# Side-chain changes in a nanobody designed against a putative pterin-4-alpha-carbinolamine dehydratase

The target is a putative pterin-4-alpha-carbinolamine dehydratase from Flavobacteriaceae.

Target sequence: MTKLDHAQIENLLQELDGWTYANGSIQKSFIFKDFKEAFSIMTRIAFEAEQQNHHPNWENVYNQLTIKLNTHDVGGITQNDFDLATAIEDITSKG

Starting nanobody, numbered sequentially along the chain: QVQLVESGGGLVQPGGSLRLSCAASGSDFSLQIYGWYRQAPGKQRELVAHITVGGKTDYADSVKGRFTISRDNAKNTVYLQMNSLKPEDTAVYYCNEPENFLTVGGKLIPIPGGSWGQGTQVTVSS

Structure prediction before any mutation:
Amino acid sequence: MTKLDHAQIENLLQELDGWTYANGSIQKSFIFKDFKEAFSIMTRIAFEAEQQNHHPNWENVYNQLTIKLNTHDVGGITQNDFDLATAIEDITSKG
Amino acid sequence: QVQLVESGGGLVQPGGSLRLSCAASGSDFSLQIYGWYRQAPGKQRELVAHITVGGKTDYADSVKGRFTISRDNAKNTVYLQMNSLKPEDTAVYYCNEPENFLTVGGKLIPIPGGSWGQGTQVTVSS
């Protein structure tokens, strides 16, 4: 998988609402109604991550979920990170 | 470490216009999100507008239709065009590079970054 350059990351971030770039990762945080909703969403994301064979670095505290994506094998961001971010947006926007 | 310098404030009559600028350095500007905040005397600092990497914008209800946030990636600069100014808009205006967004019920709420400039004073009075 090919490491994306600055211009490629910029173009792909334009298609995502609220994802930010820092230290070689793209990231977004979510607040849900309660822990049950957060965990349910995490479970759905986990199945998608396994299907894509690409997994998030994430942290959950009660109803807050922070997700960070990068590709360790290339030391940066690849299309796999954006593919998973897109799926996460689909999952979280449909409730 | 990001450095943010606001400018363009001044004294203006009600109904007038001002354009604020925010010069950013020390970050990958085109990959970052920016917001404008304001703080009136005795009040908490409040979000006025934000703009995403892709140029999508959102505004506080009190300024919708009057203010426009924009960015120029070639100049590493964020703008706030303020039209139809009211005395209630009197405040010190700050730009900020948020650390992250919180998504609450489908709405994006920026989490302010730790660095703030001196801001630029906007005074709207007769």

Nothing here is measured: all structures and all effects on binding are computed predictions.

Step 1. Phe101→Tyr, in the nanobody's CDR3, improves predicted binding. Like phenylalanine, tyrosine lies against target Gly18 and pairs its backbone with target Ser29. Nearby, binder Thr103 gains contact with target Lys28 and a hydrogen bond to the Ser29 backbone, while binder Asn100 loses Lys28. The added hydroxyl has no evident partner, so the benefit may come from a small resettling of the loop. This variant becomes the running best.

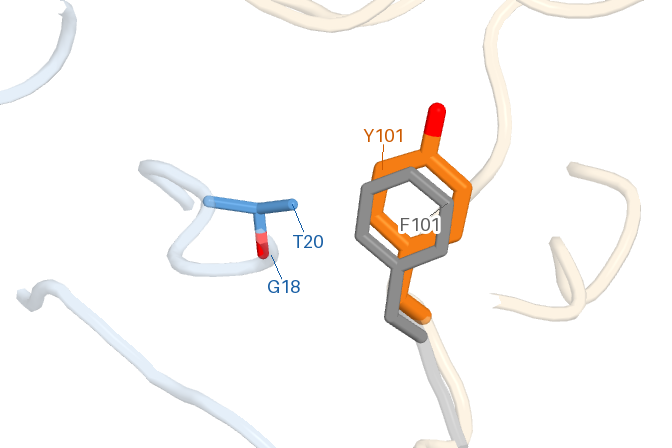
Phe101→Tyr beside target Gly18 and Thr20, with the old side chain in gray, the new one in orange and target residues in blue. Here and below, any dashes link polar atoms that lie close in one sampled model; only those that persist from model to model count as bonds in the text.

Step 2. Thr103→Met, in CDR3, is predicted to impair binding severely. Threonine touches target Lys28 and Phe30, hydrogen-bonds to the Ser29 backbone, and pairs its own backbone with Ser29 and Ile31. Methionine keeps only the Lys28 contact in this model. Losing the pairing with the target's strand probably explains the drop, and Thr103 stays.

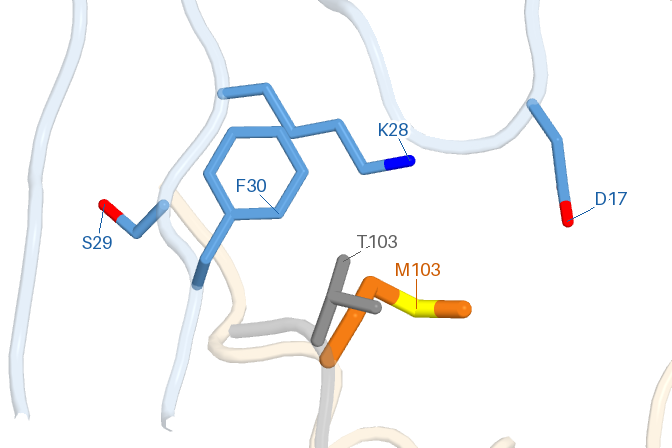
Thr103→Met with target Asp17, Lys28, Ser29 and Phe30.

Step 3. With Leu102→Tyr, also in CDR3, predicted binding is greatly reduced. The ring still meets target Ser29 and Ile31 but loses leucine's contact with Gln64. Binder Asn100 also loses target Gln27, and binder Thr103 gives up the contacts gained in step 1. The bulkier side chain may shift the loop along the strand, and the change is dropped.

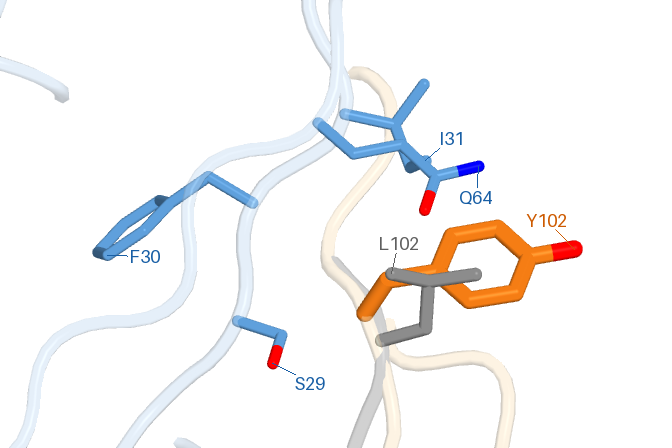
Leu102→Tyr with target Ser29, Phe30, Ile31 and Gln64.

Step 4. Lys56→Tyr + Glu99→Leu + Thr103→Ile ranks far worse than the running best, and the model cannot place the nanobody reliably. Tyrosine cannot reproduce the salt bridge from CDR2 Lys56 to target Asp17, and isoleucine lacks threonine's hydroxyl. Glu99 bonds to target Gln27 through its backbone, so the cost of leucine is less obvious. This step does not separate the three effects.

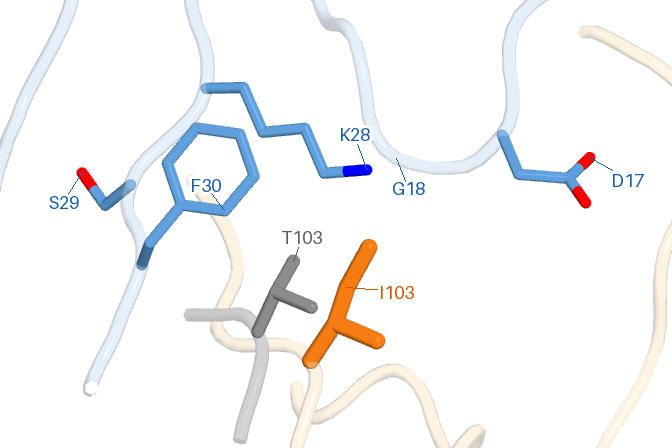
Thr103→Ile, laid onto the earlier design's pose, with target Asp17, Gly18, Lys28, Ser29 and Phe30.

Step 5. Ser30→Met + Gly54→Asn + Val104→Arg is far less likely to bind, by the model, and yields no dependable complex. In the running best, CDR1 Ser30 hydrogen-bonds to target Glu10, CDR2 Gly54 grazes target Gln14, and CDR3 Val104 rests on target Ile31. The lost hydroxyl, added bulk at the glycine, or a charge beside isoleucine could each contribute. None is kept.

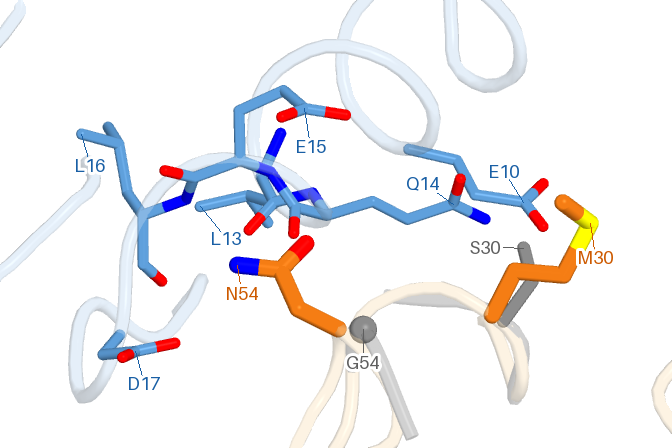
Gly54→Asn and Ser30→Met, laid onto the earlier design's pose, with target Glu10, Leu13, Gln14, Glu15, Leu16 and Asp17.

Step 6. Ile33→Leu, in CDR1, sharply reduces predicted binding. Leucine keeps isoleucine's contact with target Thr20 and adds Gly18. Other contacts shift: binder Leu31 reaches target Leu13, for example, while framework Asn73 loses its hydrogen bond to target Glu10 and binder Asn100 loses target Gln27. These mixed shifts do not explain so large a drop from merely moving a methyl branch. Ile33 is retained.

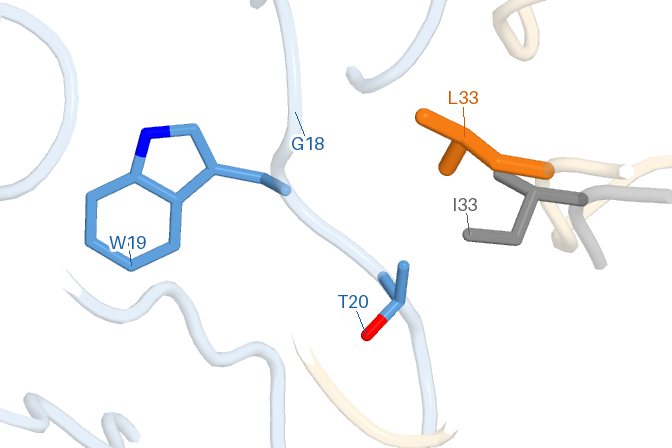
Ile33→Leu with target Gly18, Trp19 and Thr20.

Step 7. Val53→Leu + Gly54→Tyr + Leu108→Val is predicted to impair binding heavily, leaving the nanobody's position uncertain. Binder Val53 normally rests against Leu13 on the target's helix, with Gly54 just reaching Gln14, so enlarging both may crowd CDR2. In CDR3, valine shortens the side chain that touches target Gly18. The cause is unresolved, and the running best stands.

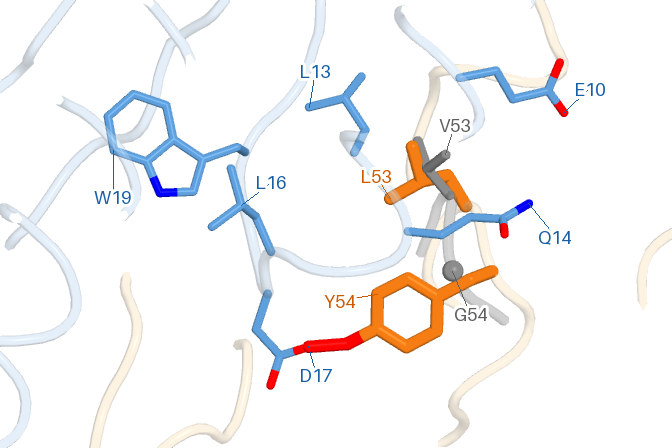
Gly54→Tyr and Val53→Leu with target Glu10, Leu13, Gln14, Leu16, Asp17 and Trp19.

Step 8. Leu31→Arg + Glu99→Asp + Leu108→Ile ranks far worse and gives no trustworthy binding arrangement. Binder Leu31 in CDR1 nestles among target His6, Ile9, Glu10 and Tyr21, a partly nonpolar site that may accommodate arginine poorly. The other changes are more conservative and affect residues touching target Gln27 and Gly18, but they cannot be excluded as causes. All are discarded.

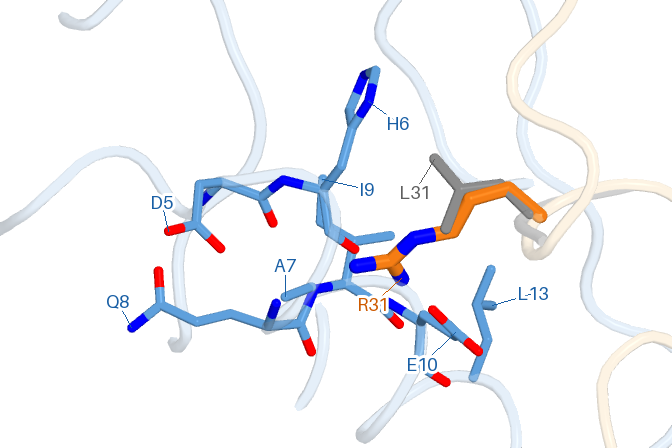
Leu31→Arg, laid onto the earlier design's pose, with target Asp5, His6, Ala7, Gln8, Ile9, Glu10 and Leu13.

Step 9. For Gly54→Asn + Glu99→Ala + Leu102→Tyr, predicted binding is again much reduced, and the model finds no convincing complex. Tyr102, replacing the leucine against target Ser29, Ile31 and Gln64, is already costly alone in step 3 and is a plausible cause. The effects of Asn54 near target Gln14 and Ala99 near target Gln27 remain unknown.

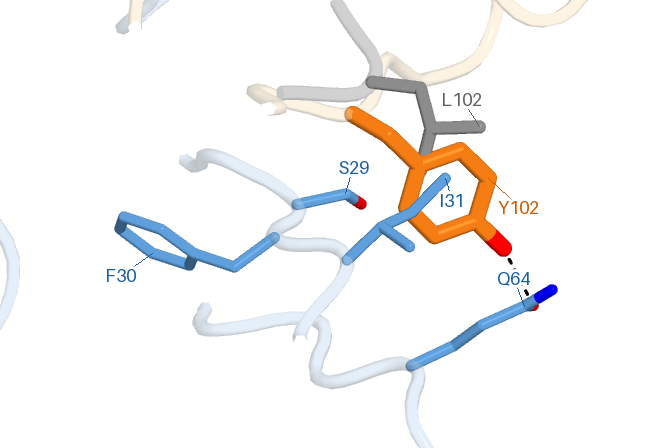
Leu102→Tyr with target Ser29, Phe30, Ile31 and Gln64.

Step 10. Thr103→Ile alone makes the nanobody far less likely to bind, by the model, with no reliable placement on the target. Isoleucine keeps threonine's branched shape but replaces its hydroxyl with a larger nonpolar group, which may fit poorly beside target Lys28, Ser29 and Phe30. This change could be enough to account for step 4. The design from step 1 remains the running best.

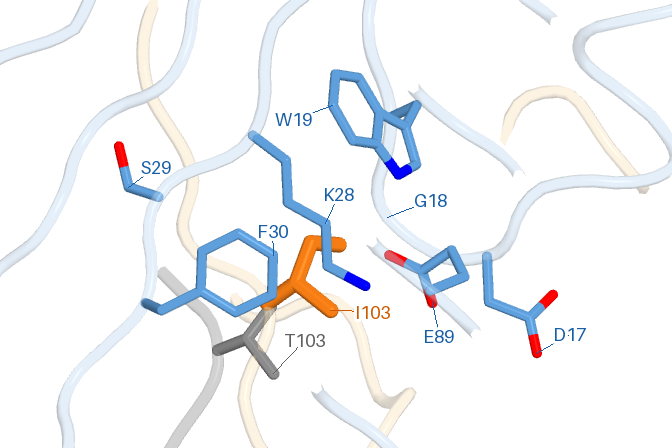
Thr103→Ile, laid onto the earlier design's pose, with target Asp17, Gly18, Trp19, Lys28, Ser29, Phe30 and Glu89.

Step 11. Ser30→Arg + Glu99→Gln + Leu108→Asn is predicted to improve binding. Arg30 replaces serine's hydrogen bond to target Glu10 with a salt bridge. Gln99 keeps the backbone hydrogen bond to target Gln27 and adds one to Thr20. Asn108 stays against target Gly18 and, unlike leucine, hydrogen-bonds to Asp17 and Lys28. Binder Asn73 and Thr103 lose their hydrogen bonds to target Glu10 and the Ser29 backbone, respectively, though Thr103 keeps its strand pairing. A better match to the target's charged surface is a plausible explanation, but no single change can take the credit. All three enter the running best.

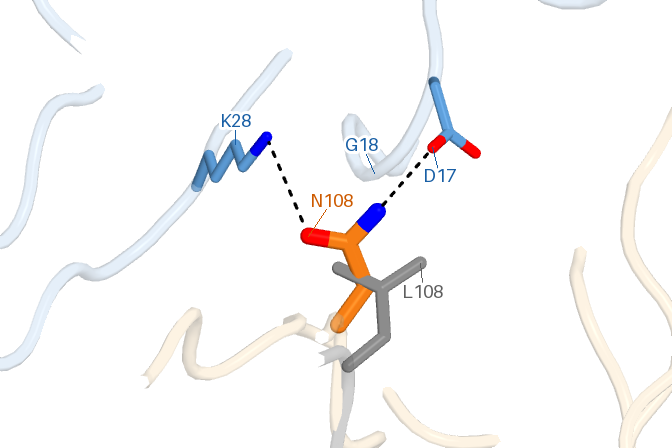
Leu108→Asn with target Asp17, Gly18 and Lys28.

Step 12. Asn108→Asp strongly impairs predicted binding, and the model no longer settles on a complex. Aspartate is about the same size as asparagine, but its side chain is negative and cannot donate a hydrogen bond. It could suit target Lys28, yet target Asp17 and Glu89 are also nearby, so repulsion is a likely cause. Asn108 stays.

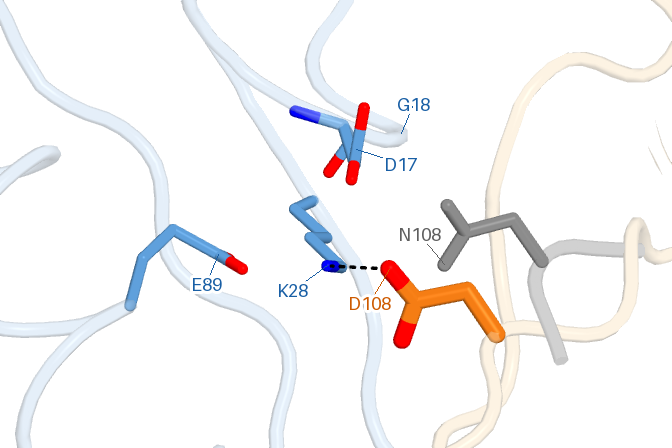
Asn108→Asp with target Asp17, Gly18, Lys28 and Glu89.

Step 13. Thr103→Met, now applied to the design from step 11, ranks better. Methionine preserves threonine's contacts with target Lys28 and Phe30 and the backbone pairing with Ser29 and Ile31, and it extends to Thr92 on a target helix. Binder Tyr101 also gains target Trp19. The contrast with step 2 suggests that the longer side chain helps only when the strand pairing holds, which the changes of step 11 may allow. Met103 joins the running best.

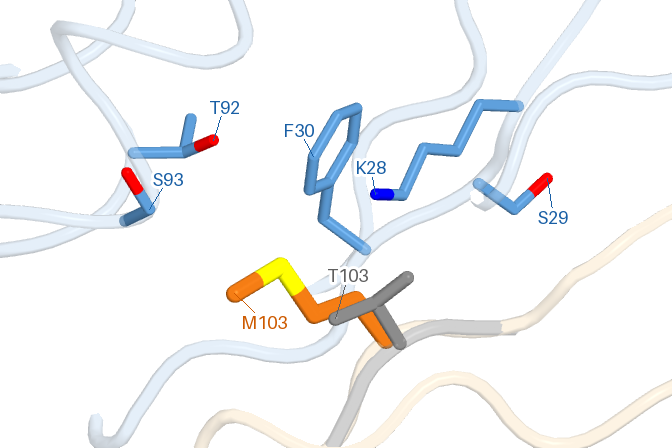
Thr103→Met with target Lys28, Ser29, Phe30, Thr92 and Ser93.

Step 14. Predicted binding is reduced by Val53→His, in CDR2. Valine at this stage touches both Glu10 and Leu13 on the target's helix, whereas histidine keeps only Leu13. A compact nonpolar side chain appears to fit this surface better than a polar ring, and valine is kept.

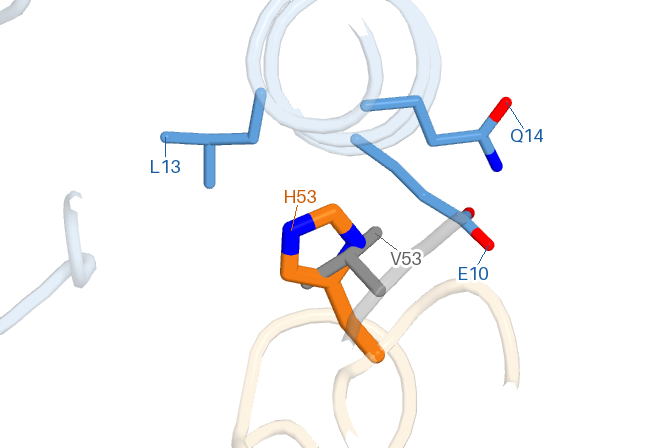
Val53→His with target Glu10, Leu13 and Gln14.

Step 15. Leu102→Asp is much less likely to bind, by the model, and its position on the target is undetermined. Binder Leu102 lies across target Ser29, Phe30 and Ile31. Aspartate offers less nonpolar surface and would put a charge there with no evident partner. Together with step 3, this suggests that both size and nonpolar character matter, and Leu102 remains.

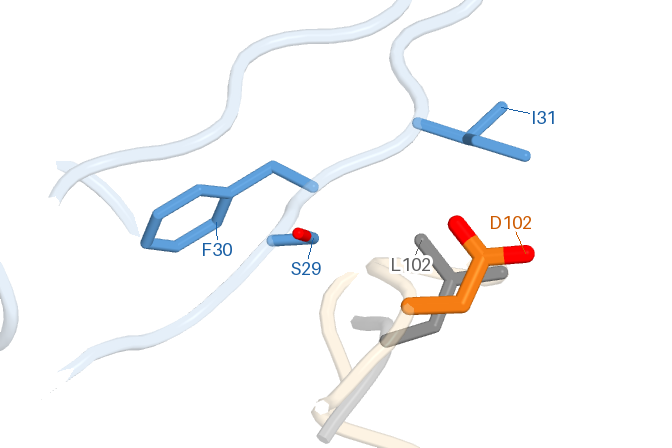
Leu102→Asp, laid onto the earlier design's pose, with target Ser29, Phe30 and Ile31.

Step 16. Asn108→Glu ranks far worse than the running best. Glutamate turns the hydrogen bond with target Lys28 into a salt bridge, but it loses Gly18 and brings its charge close to target Glu89. Binder Met103 also loses target Thr92. As with aspartate, the acidic surroundings seem to outweigh the attraction to lysine, and the change is rejected.

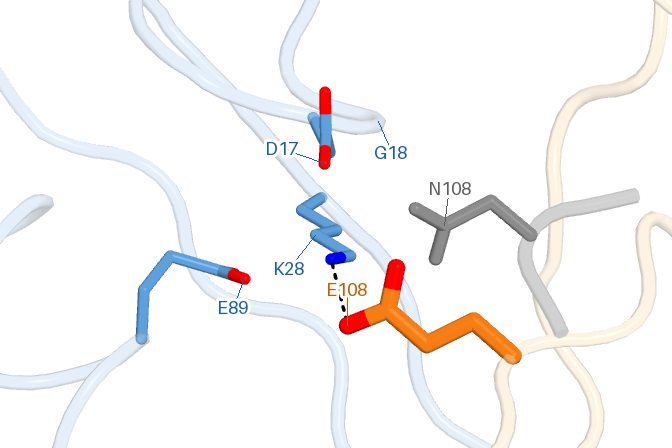
Asn108→Glu with target Asp17, Gly18, Lys28 and Glu89.

Step 17. Arg30→Ser + Tyr101→Met + Asn108→Leu is predicted to impair binding. Ser30 hydrogen-bonds to target His6 and Glu10 but gives up the salt bridge. Met101 keeps target Gly18 and the backbone pairing with Ser29, while losing tyrosine's contacts with Trp19 and Thr20. Leu108 touches target Asp17 and Gly18 but cannot hydrogen-bond to Lys28, and binder Met103 loses target Thr92. Any of these losses may contribute, and the running best is unchanged.

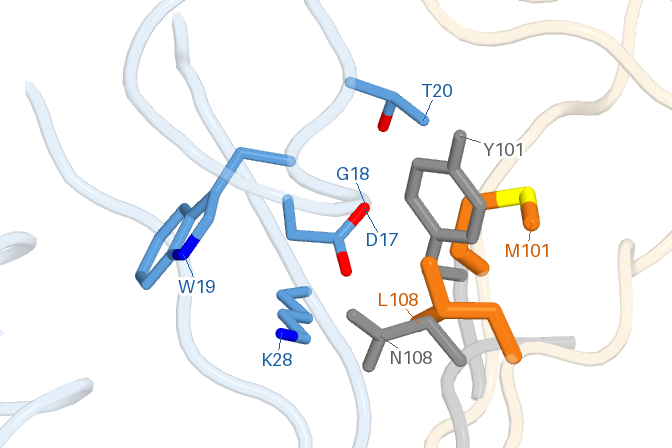
Tyr101→Met and Asn108→Leu with target Asp17, Gly18, Trp19, Thr20 and Lys28.

Step 18. With Leu31→Phe + Ile33→Val + Leu102→Ser, predicted binding is greatly reduced. Phe31 trades target Ile9 for Leu13 while keeping His6, Glu10 and Tyr21. The smaller Val33 only brushes target Gly18 and Thr20, and Ser102 retains just a faint contact with target Ile31. Binder Gln99 loses its backbone hydrogen bonds, although binder Tyr101 gains pairing with target Ile31. Thinner nonpolar contact is a reasonable explanation, but the changes are not tested separately. None is adopted.

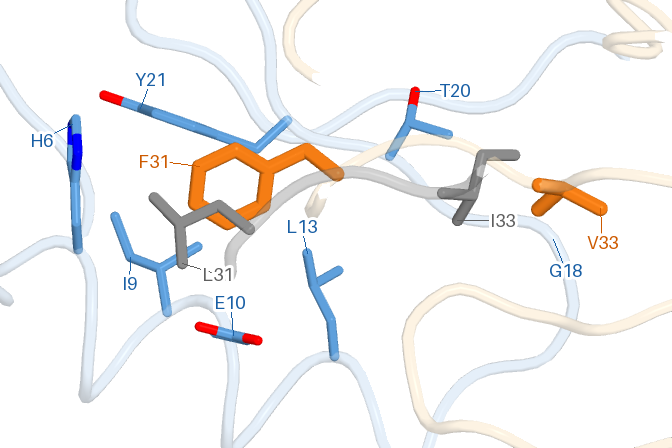
Leu31→Phe and Ile33→Val with target His6, Ile9, Glu10, Leu13, Gly18, Thr20 and Tyr21.

The best design overall is that of step 13, carrying Ser30→Arg + Glu99→Gln + Phe101→Tyr + Thr103→Met + Leu108→Asn. It ranks far better than the starting nanobody, and its interface is predicted with confidence.

Final sequence: QVQLVESGGGLVQPGGSLRLSCAASGSDFRLQIYGWYRQAPGKQRELVAHITVGGKTDYADSVKGRFTISRDNAKNTVYLQMNSLKPEDTAVYYCNEPQNYLMVGGKNIPIPGGSWGQGTQVTVSS

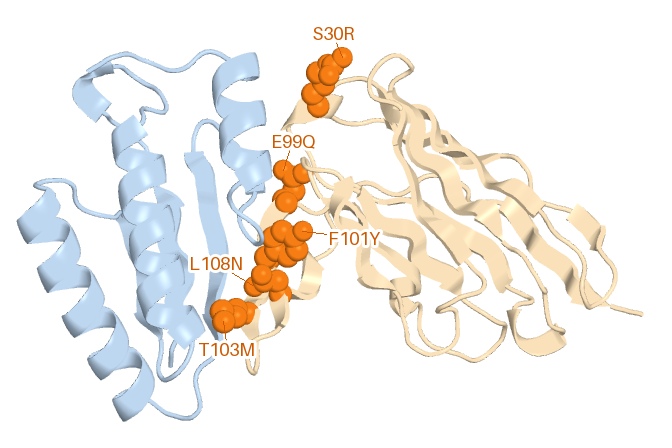
The whole final complex, with the target in pale blue, the nanobody in pale orange and side chains that differ from the start as orange spheres.

Against this target, the predictions favor a CDR3 that pairs its backbone with the strand at target Ser29 and Ile31, through binder positions 101 and 103. Tyrosine suits 101, over target Gly18, Trp19 and Thr20. Leucine suits 102, where tyrosine and aspartate both fare badly. Methionine at 103 reaches target Thr92, but it is favored only in the design that already has Arg30, Gln99 and Asn108. Position 108 does best with neutral, polar asparagine beside target Lys28.

In CDR1 and CDR2, the favored design keeps aliphatic side chains: Leu31 between the target's His6–Glu10 helix segment and Tyr21, Ile33 on target Thr20, and Val53 on target Leu13. It also sets positive Arg30 and Lys56 against target Glu10 and Asp17, although neither salt bridge is tested alone. The predictions argue against an acid at 108, histidine at 53, isoleucine in place of Thr103, even the conservative leucine at 33, and changes that break the CDR3 strand pairing.